The starting design is a nanobody that sits against a largely helical, hydrophobic face of an anti-sigma factor antagonist from Bacillota.

Target: MSLNINKTFNNEKNLWEVKLMGEVDIYNANNLKENLNNLLQEKETDIELDCEELEYIDSTGLGVLIGILKKLKNIEKNIIISNPKPNMSKLLRITGLDQIFVMK

Starting nanobody: EVQLVESGGRLVRTGGSLRLSCAASGSTSGIRIVGWFRQAPGKEREVVALIFVFIGVTWHADFVKGRFTISRDNAKNTVYLQMNSLKPEDTAVYYCAAHLRGEIPRYWGQGTQVTVSS

Residues are numbered sequentially along each chain, not by an antibody scheme. CDR2 lays L50, F52, I55, V57 and W59 across the target's L62–K70 helical stretch and neighbouring L97 and I100. CDR1 meets target S59, CDR3 covers target I94 and T95, and framework residues F37 and V47 also make contact. All structures and binding effects here come from computation, not experiment.

The first mutant carries T58E in CDR2, where threonine's backbone hydrogen-bonds to target K70. Predicted binding is improved, and the change is kept. Glutamate retains that bond, and binder R45 gains a backbone hydrogen bond to target Q99. A negative charge near the lysine probably helps.

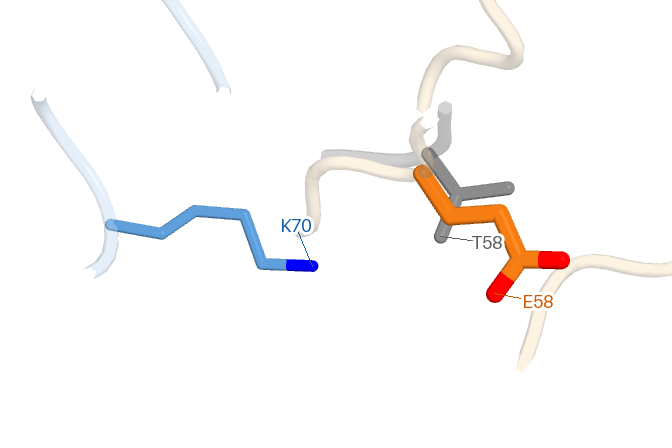
T58E beside target K70, with the old side chain gray, the new one orange and target residues blue. Only one of the repeated predictions is pictured each time, with dashes for its possible hydrogen bonds; only those that persist from model to model count as bonds in the text.

I104L alters a CDR3 isoleucine resting on target K90 and I94. The change is predicted to be harmless but is not adopted. Leucine makes no lasting contact, suggesting that this packing is dispensable here.

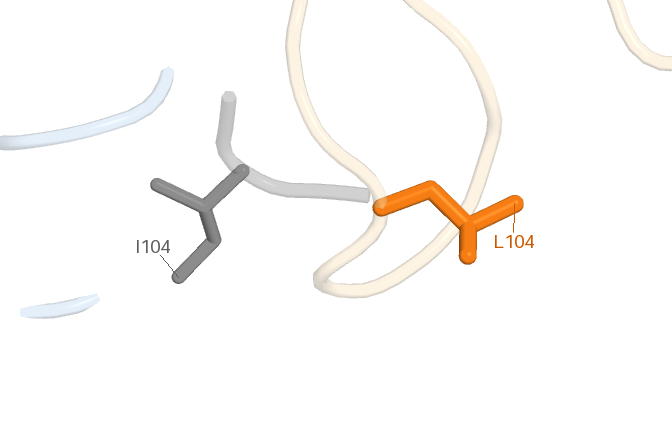
I104L, with the old binder overlaid on the new pose.

The next mutant combines I104L with I55Y, replacing a CDR2 isoleucine that lies on target G63. Predicted binding is unchanged, and neither change is kept. Tyrosine hydrogen-bonds to target N30 and covers T60, G63 and V64, while binder L104 again sits free. Extra contacts need not bring a gain.

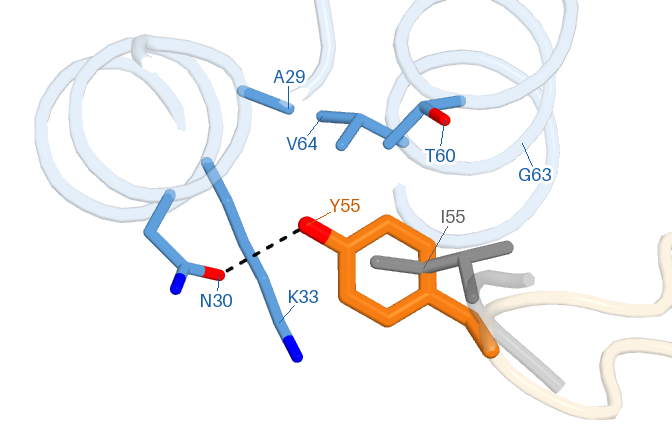
I55Y among target N30, T60, G63 and V64.

F54L replaces a CDR2 ring that leans on target loop residue I26. This mutant is expected to be a stronger binder and becomes the best design so far. Leucine only grazes target I26 and T60, so contacts do not explain the gain; perhaps the smaller side chain is easier to accommodate.

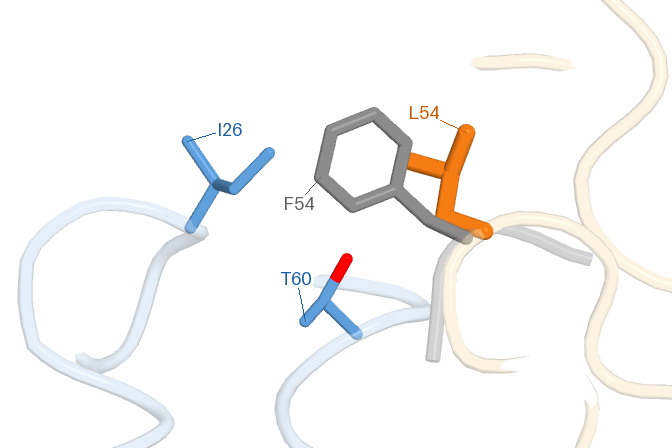
F54L near target I26 and T60.

V57G removes a CDR2 side chain that presses against target I66. It is predicted to destabilize the complex greatly and is dropped. Glycine holds no contact, probably leaving a hydrophobic gap and loosening the loop.

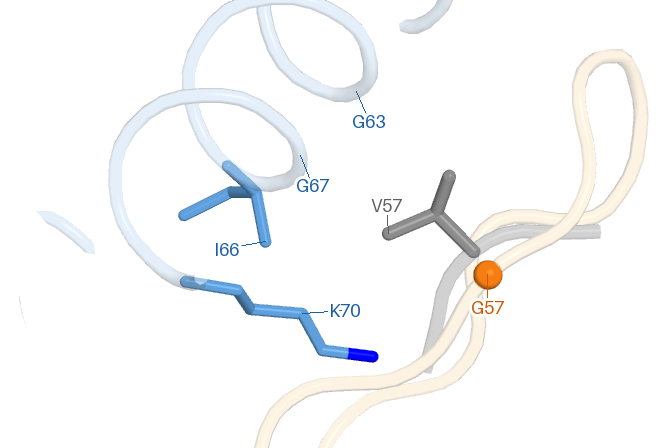
V57G opposite target G63, I66, G67 and K70.

In CDR3, H99K is paired with I104L; histidine rests on target T95, and isoleucine now just brushes target K90 and I94. Predicted binding is reduced, so both are discarded. Lysine shifts onto target I94 and leucine loses contact. Since I104L appears neutral earlier, the likelier cost is a charge against a hydrophobic patch.

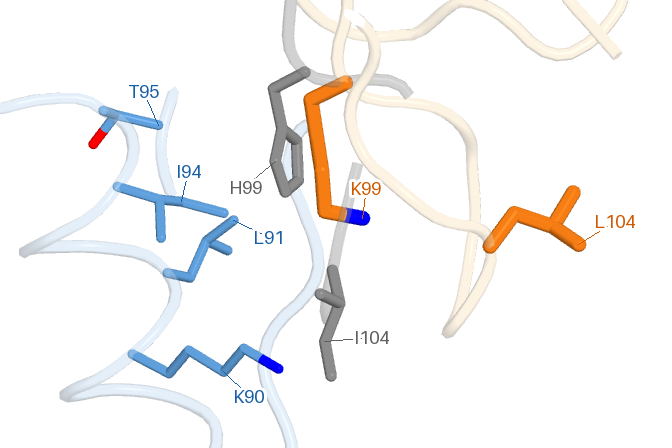
H99K and I104L near target K90, L91, I94 and T95.

L50F enlarges a CDR2 leucine in light contact with target T95, L97 and I100. The mutant is expected to be a much weaker binder, and leucine stays. The ring reaches target I66, L97 and I100, and binder R106 gains a hydrogen bond to target T95's backbone. However, framework F37 and R45 lose their contacts with target T95 and Q99, suggesting that the bulk displaces the framework.

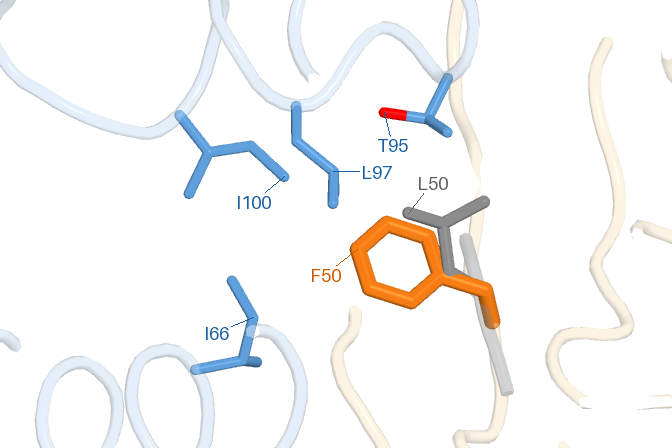
L50F among target I66, T95, L97 and I100.

L54F with I55R restores the ring where leucine skims target I26 and T60, and replaces the isoleucine over target G63. The pair is predicted to be very harmful and is rejected. No reliable binding arrangement emerges. Because earlier designs dock with F54, arginine's length and charge are the main suspects.

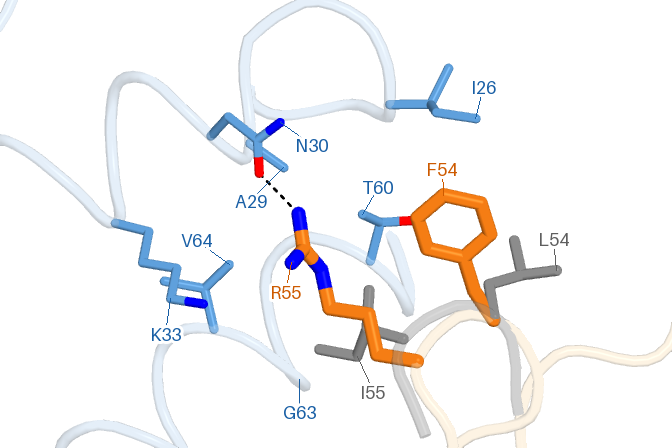
L54F and I55R near target I26, N30, T60, G63 and V64.

I33V shortens a CDR1 residue touching target S59 and T95, while E103D shortens a CDR3 residue with no regular partner. Together they are predicted to destabilize the complex, and neither is retained. Valine keeps only a faint contact with target S59, and aspartate just reaches target K90. Lost CDR1 packing may be responsible, though the changes are not separated.

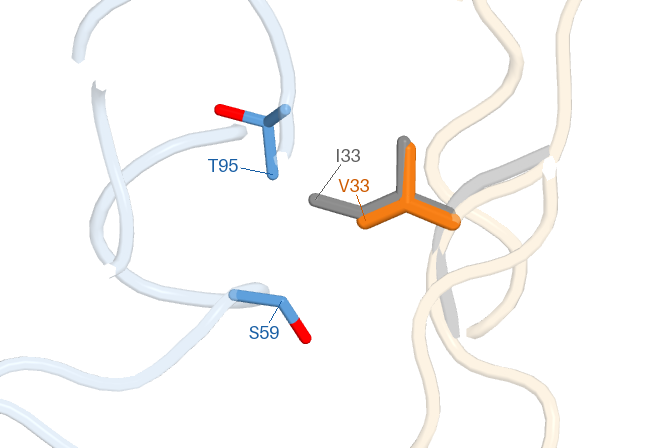
I33V beside target S59 and T95.

P105K replaces a CDR3 proline that has no persistent target contact. It is predicted to be helpful and joins T58E and F54L in the best design so far. Lysine brushes target I94, while binder F37 leaves target T95. These contacts explain little; removing proline may let the loop settle more comfortably.

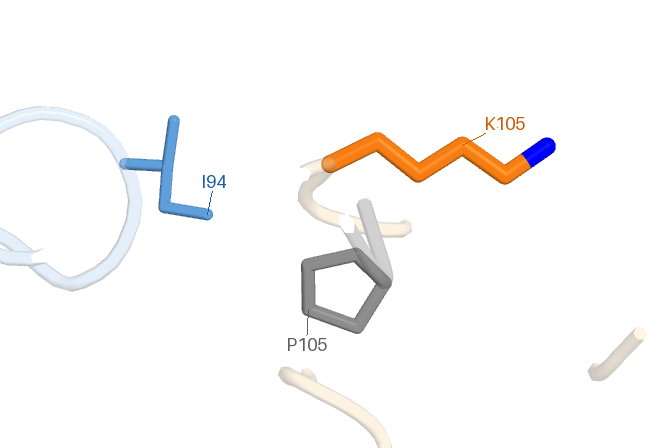
P105K near target I94.

The next mutant combines I55Q and R106L. Isoleucine covers target G63 and V64; the CDR3 arginine lies on target I94 and hydrogen-bonds to the backbone of target R93 and I94. Predicted binding is reduced, and the pair is dropped. Glutamine touches target G63 and bonds to target T60's backbone, while leucine meets target I94 and T95. Binder I33, F37 and R45 lose contacts, which may outweigh the new ones, but neither change can be blamed alone.

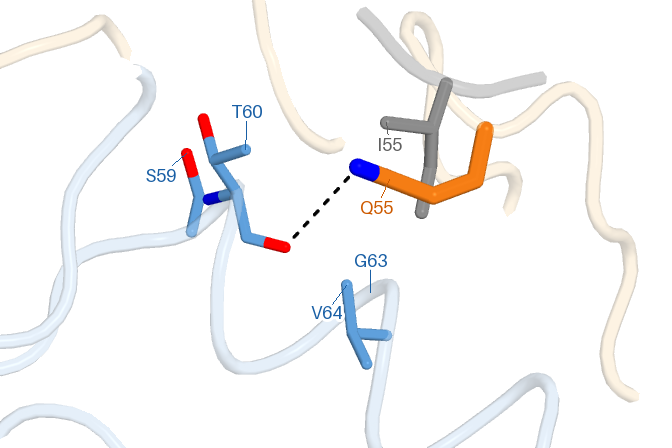
I55Q beside target S59, T60, G63 and V64.

V57I enlarges the valine on target I66, and K105W replaces the lysine skimming target I94. A far weaker binder is expected, so neither is kept. The mutant cannot be placed with confidence. Crowding at either position is plausible.

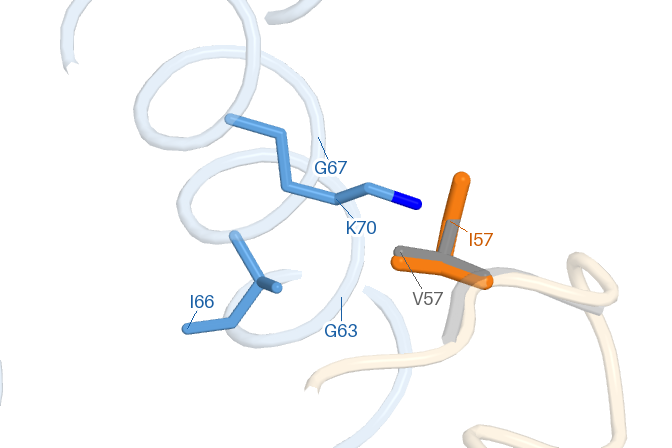
V57I facing target G63, I66, G67 and K70.

L50F returns with V57L, altering the leucine near target T95, L97 and I100 and the valine on target I66. Predicted binding is sharply reduced, and the mutant is set aside. There is no dependable structure to inspect. L50F alone could account for the loss, leaving the effect of V57L unknown.

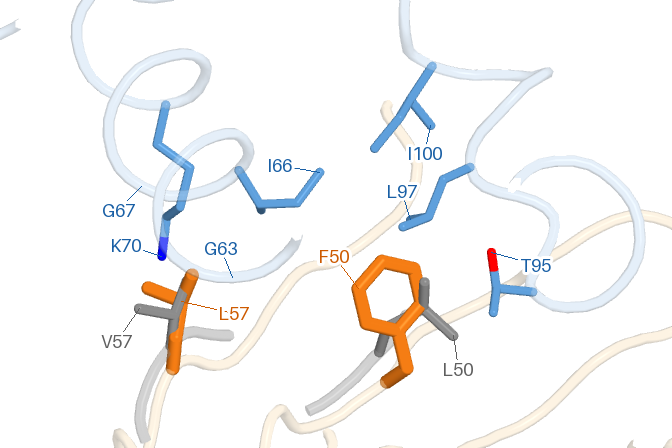
L50F and V57L near target I66, G67, L97 and I100.

H99M replaces the histidine now lying against target L91 and T95. This change is predicted to be harmful, and the best design so far stands. Methionine contacts target L91 and I94, while binder R32, I33 and F37 lose their packing on target S59, T95 and G96, respectively. In this setting, the new contact apparently fails to repay those losses.

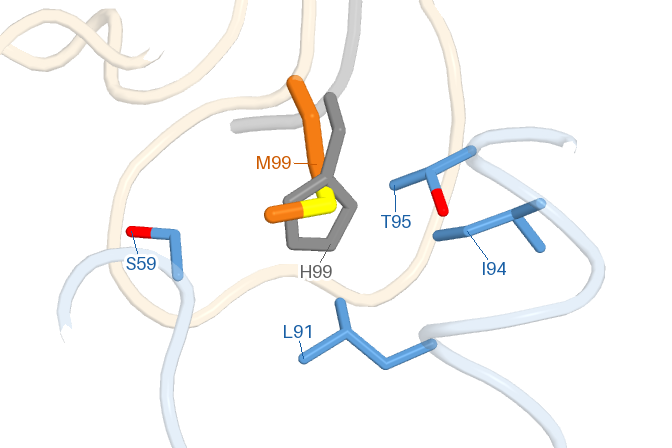
H99M among target S59, L91, I94 and T95.

R32N alters a CDR1 arginine on target S59, and W59M a CDR2 tryptophan spanning target I66, L69, K70, K73 and I100. The combination is predicted to destabilize the complex and is discarded. Asparagine hardly reaches target S59, and methionine misses target I66. Binder I55, V57 and H99 gain contacts, but I33 and F52 lose some. The broad ring may help seat CDR2, although R32N could share the blame.

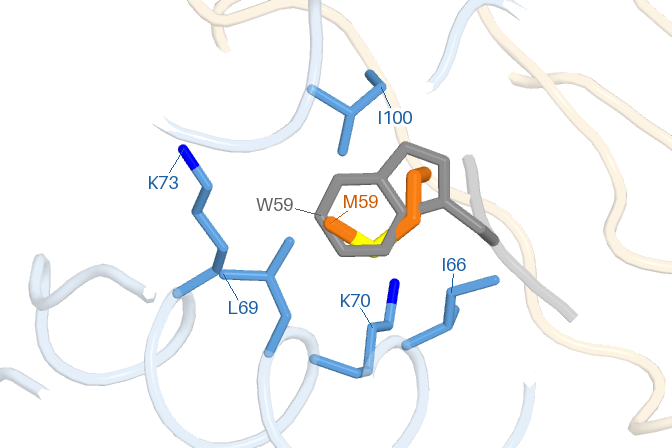
W59M against target I66, L69, K70, K73 and I100.

H99M and R106L now come together, replacing the histidine on target L91 and T95 and the arginine bonded to target R93 and I94. The pair is predicted to stabilize the complex and is kept. Both new side chains rest on target I94, with methionine also on target L91. Binder L50 and W59 gain packing on target L97, and V57 on target G67, although the losses seen with H99M alone recur. R106L therefore turns the methionine mutant's predicted loss into a gain, perhaps because the two residues form a shared hydrophobic surface.

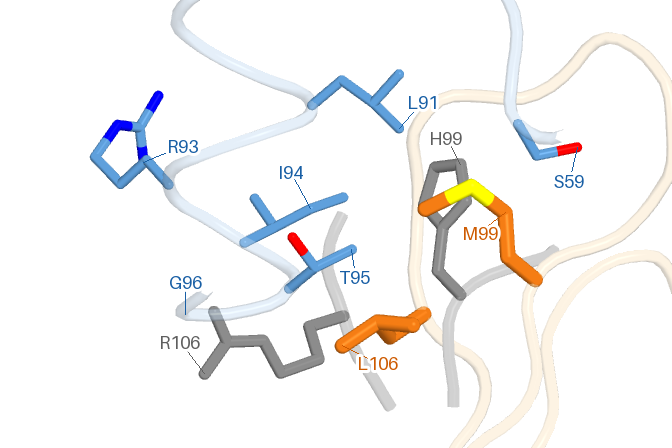
H99M and R106L around target L91, R93, I94 and T95.

The best design overall carries F54L, T58E, H99M, P105K and R106L. Its interface is confidently modelled, and it is expected to be a much stronger binder than the start.

Final nanobody: EVQLVESGGRLVRTGGSLRLSCAASGSTSGIRIVGWFRQAPGKEREVVALIFVLIGVEWHADFVKGRFTISRDNAKNTVYLQMNSLKPEDTAVYYCAAMLRGEIKLYWGQGTQVTVSS

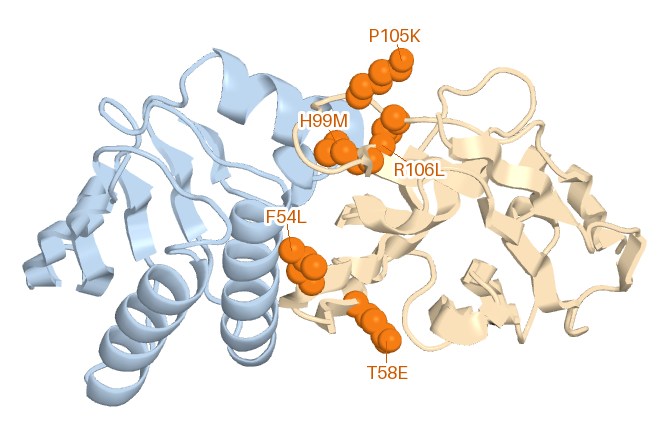
The final complex, with the target pale blue, the binder pale orange and side chains differing from the start as orange spheres.

For this target, the predictions favor closely fitted hydrophobic side chains. In CDR2, aromatic F52 and W59 and compact V57 surround target I66, with L50 against target L97. Leucine is preferred to phenylalanine at binder position 54, isoleucine or tyrosine suits 55, and glutamate suits 58, near target K70. In CDR3, they favor M99 together with L106 over target I94, and lysine over proline at 105. They argue against phenylalanine at 50, glycine at 57 and M99 without L106. Less certainly, because the changes come in pairs, they also discourage arginine at 55, lysine at 99, larger residues at 57, and trimming binder I33 or W59.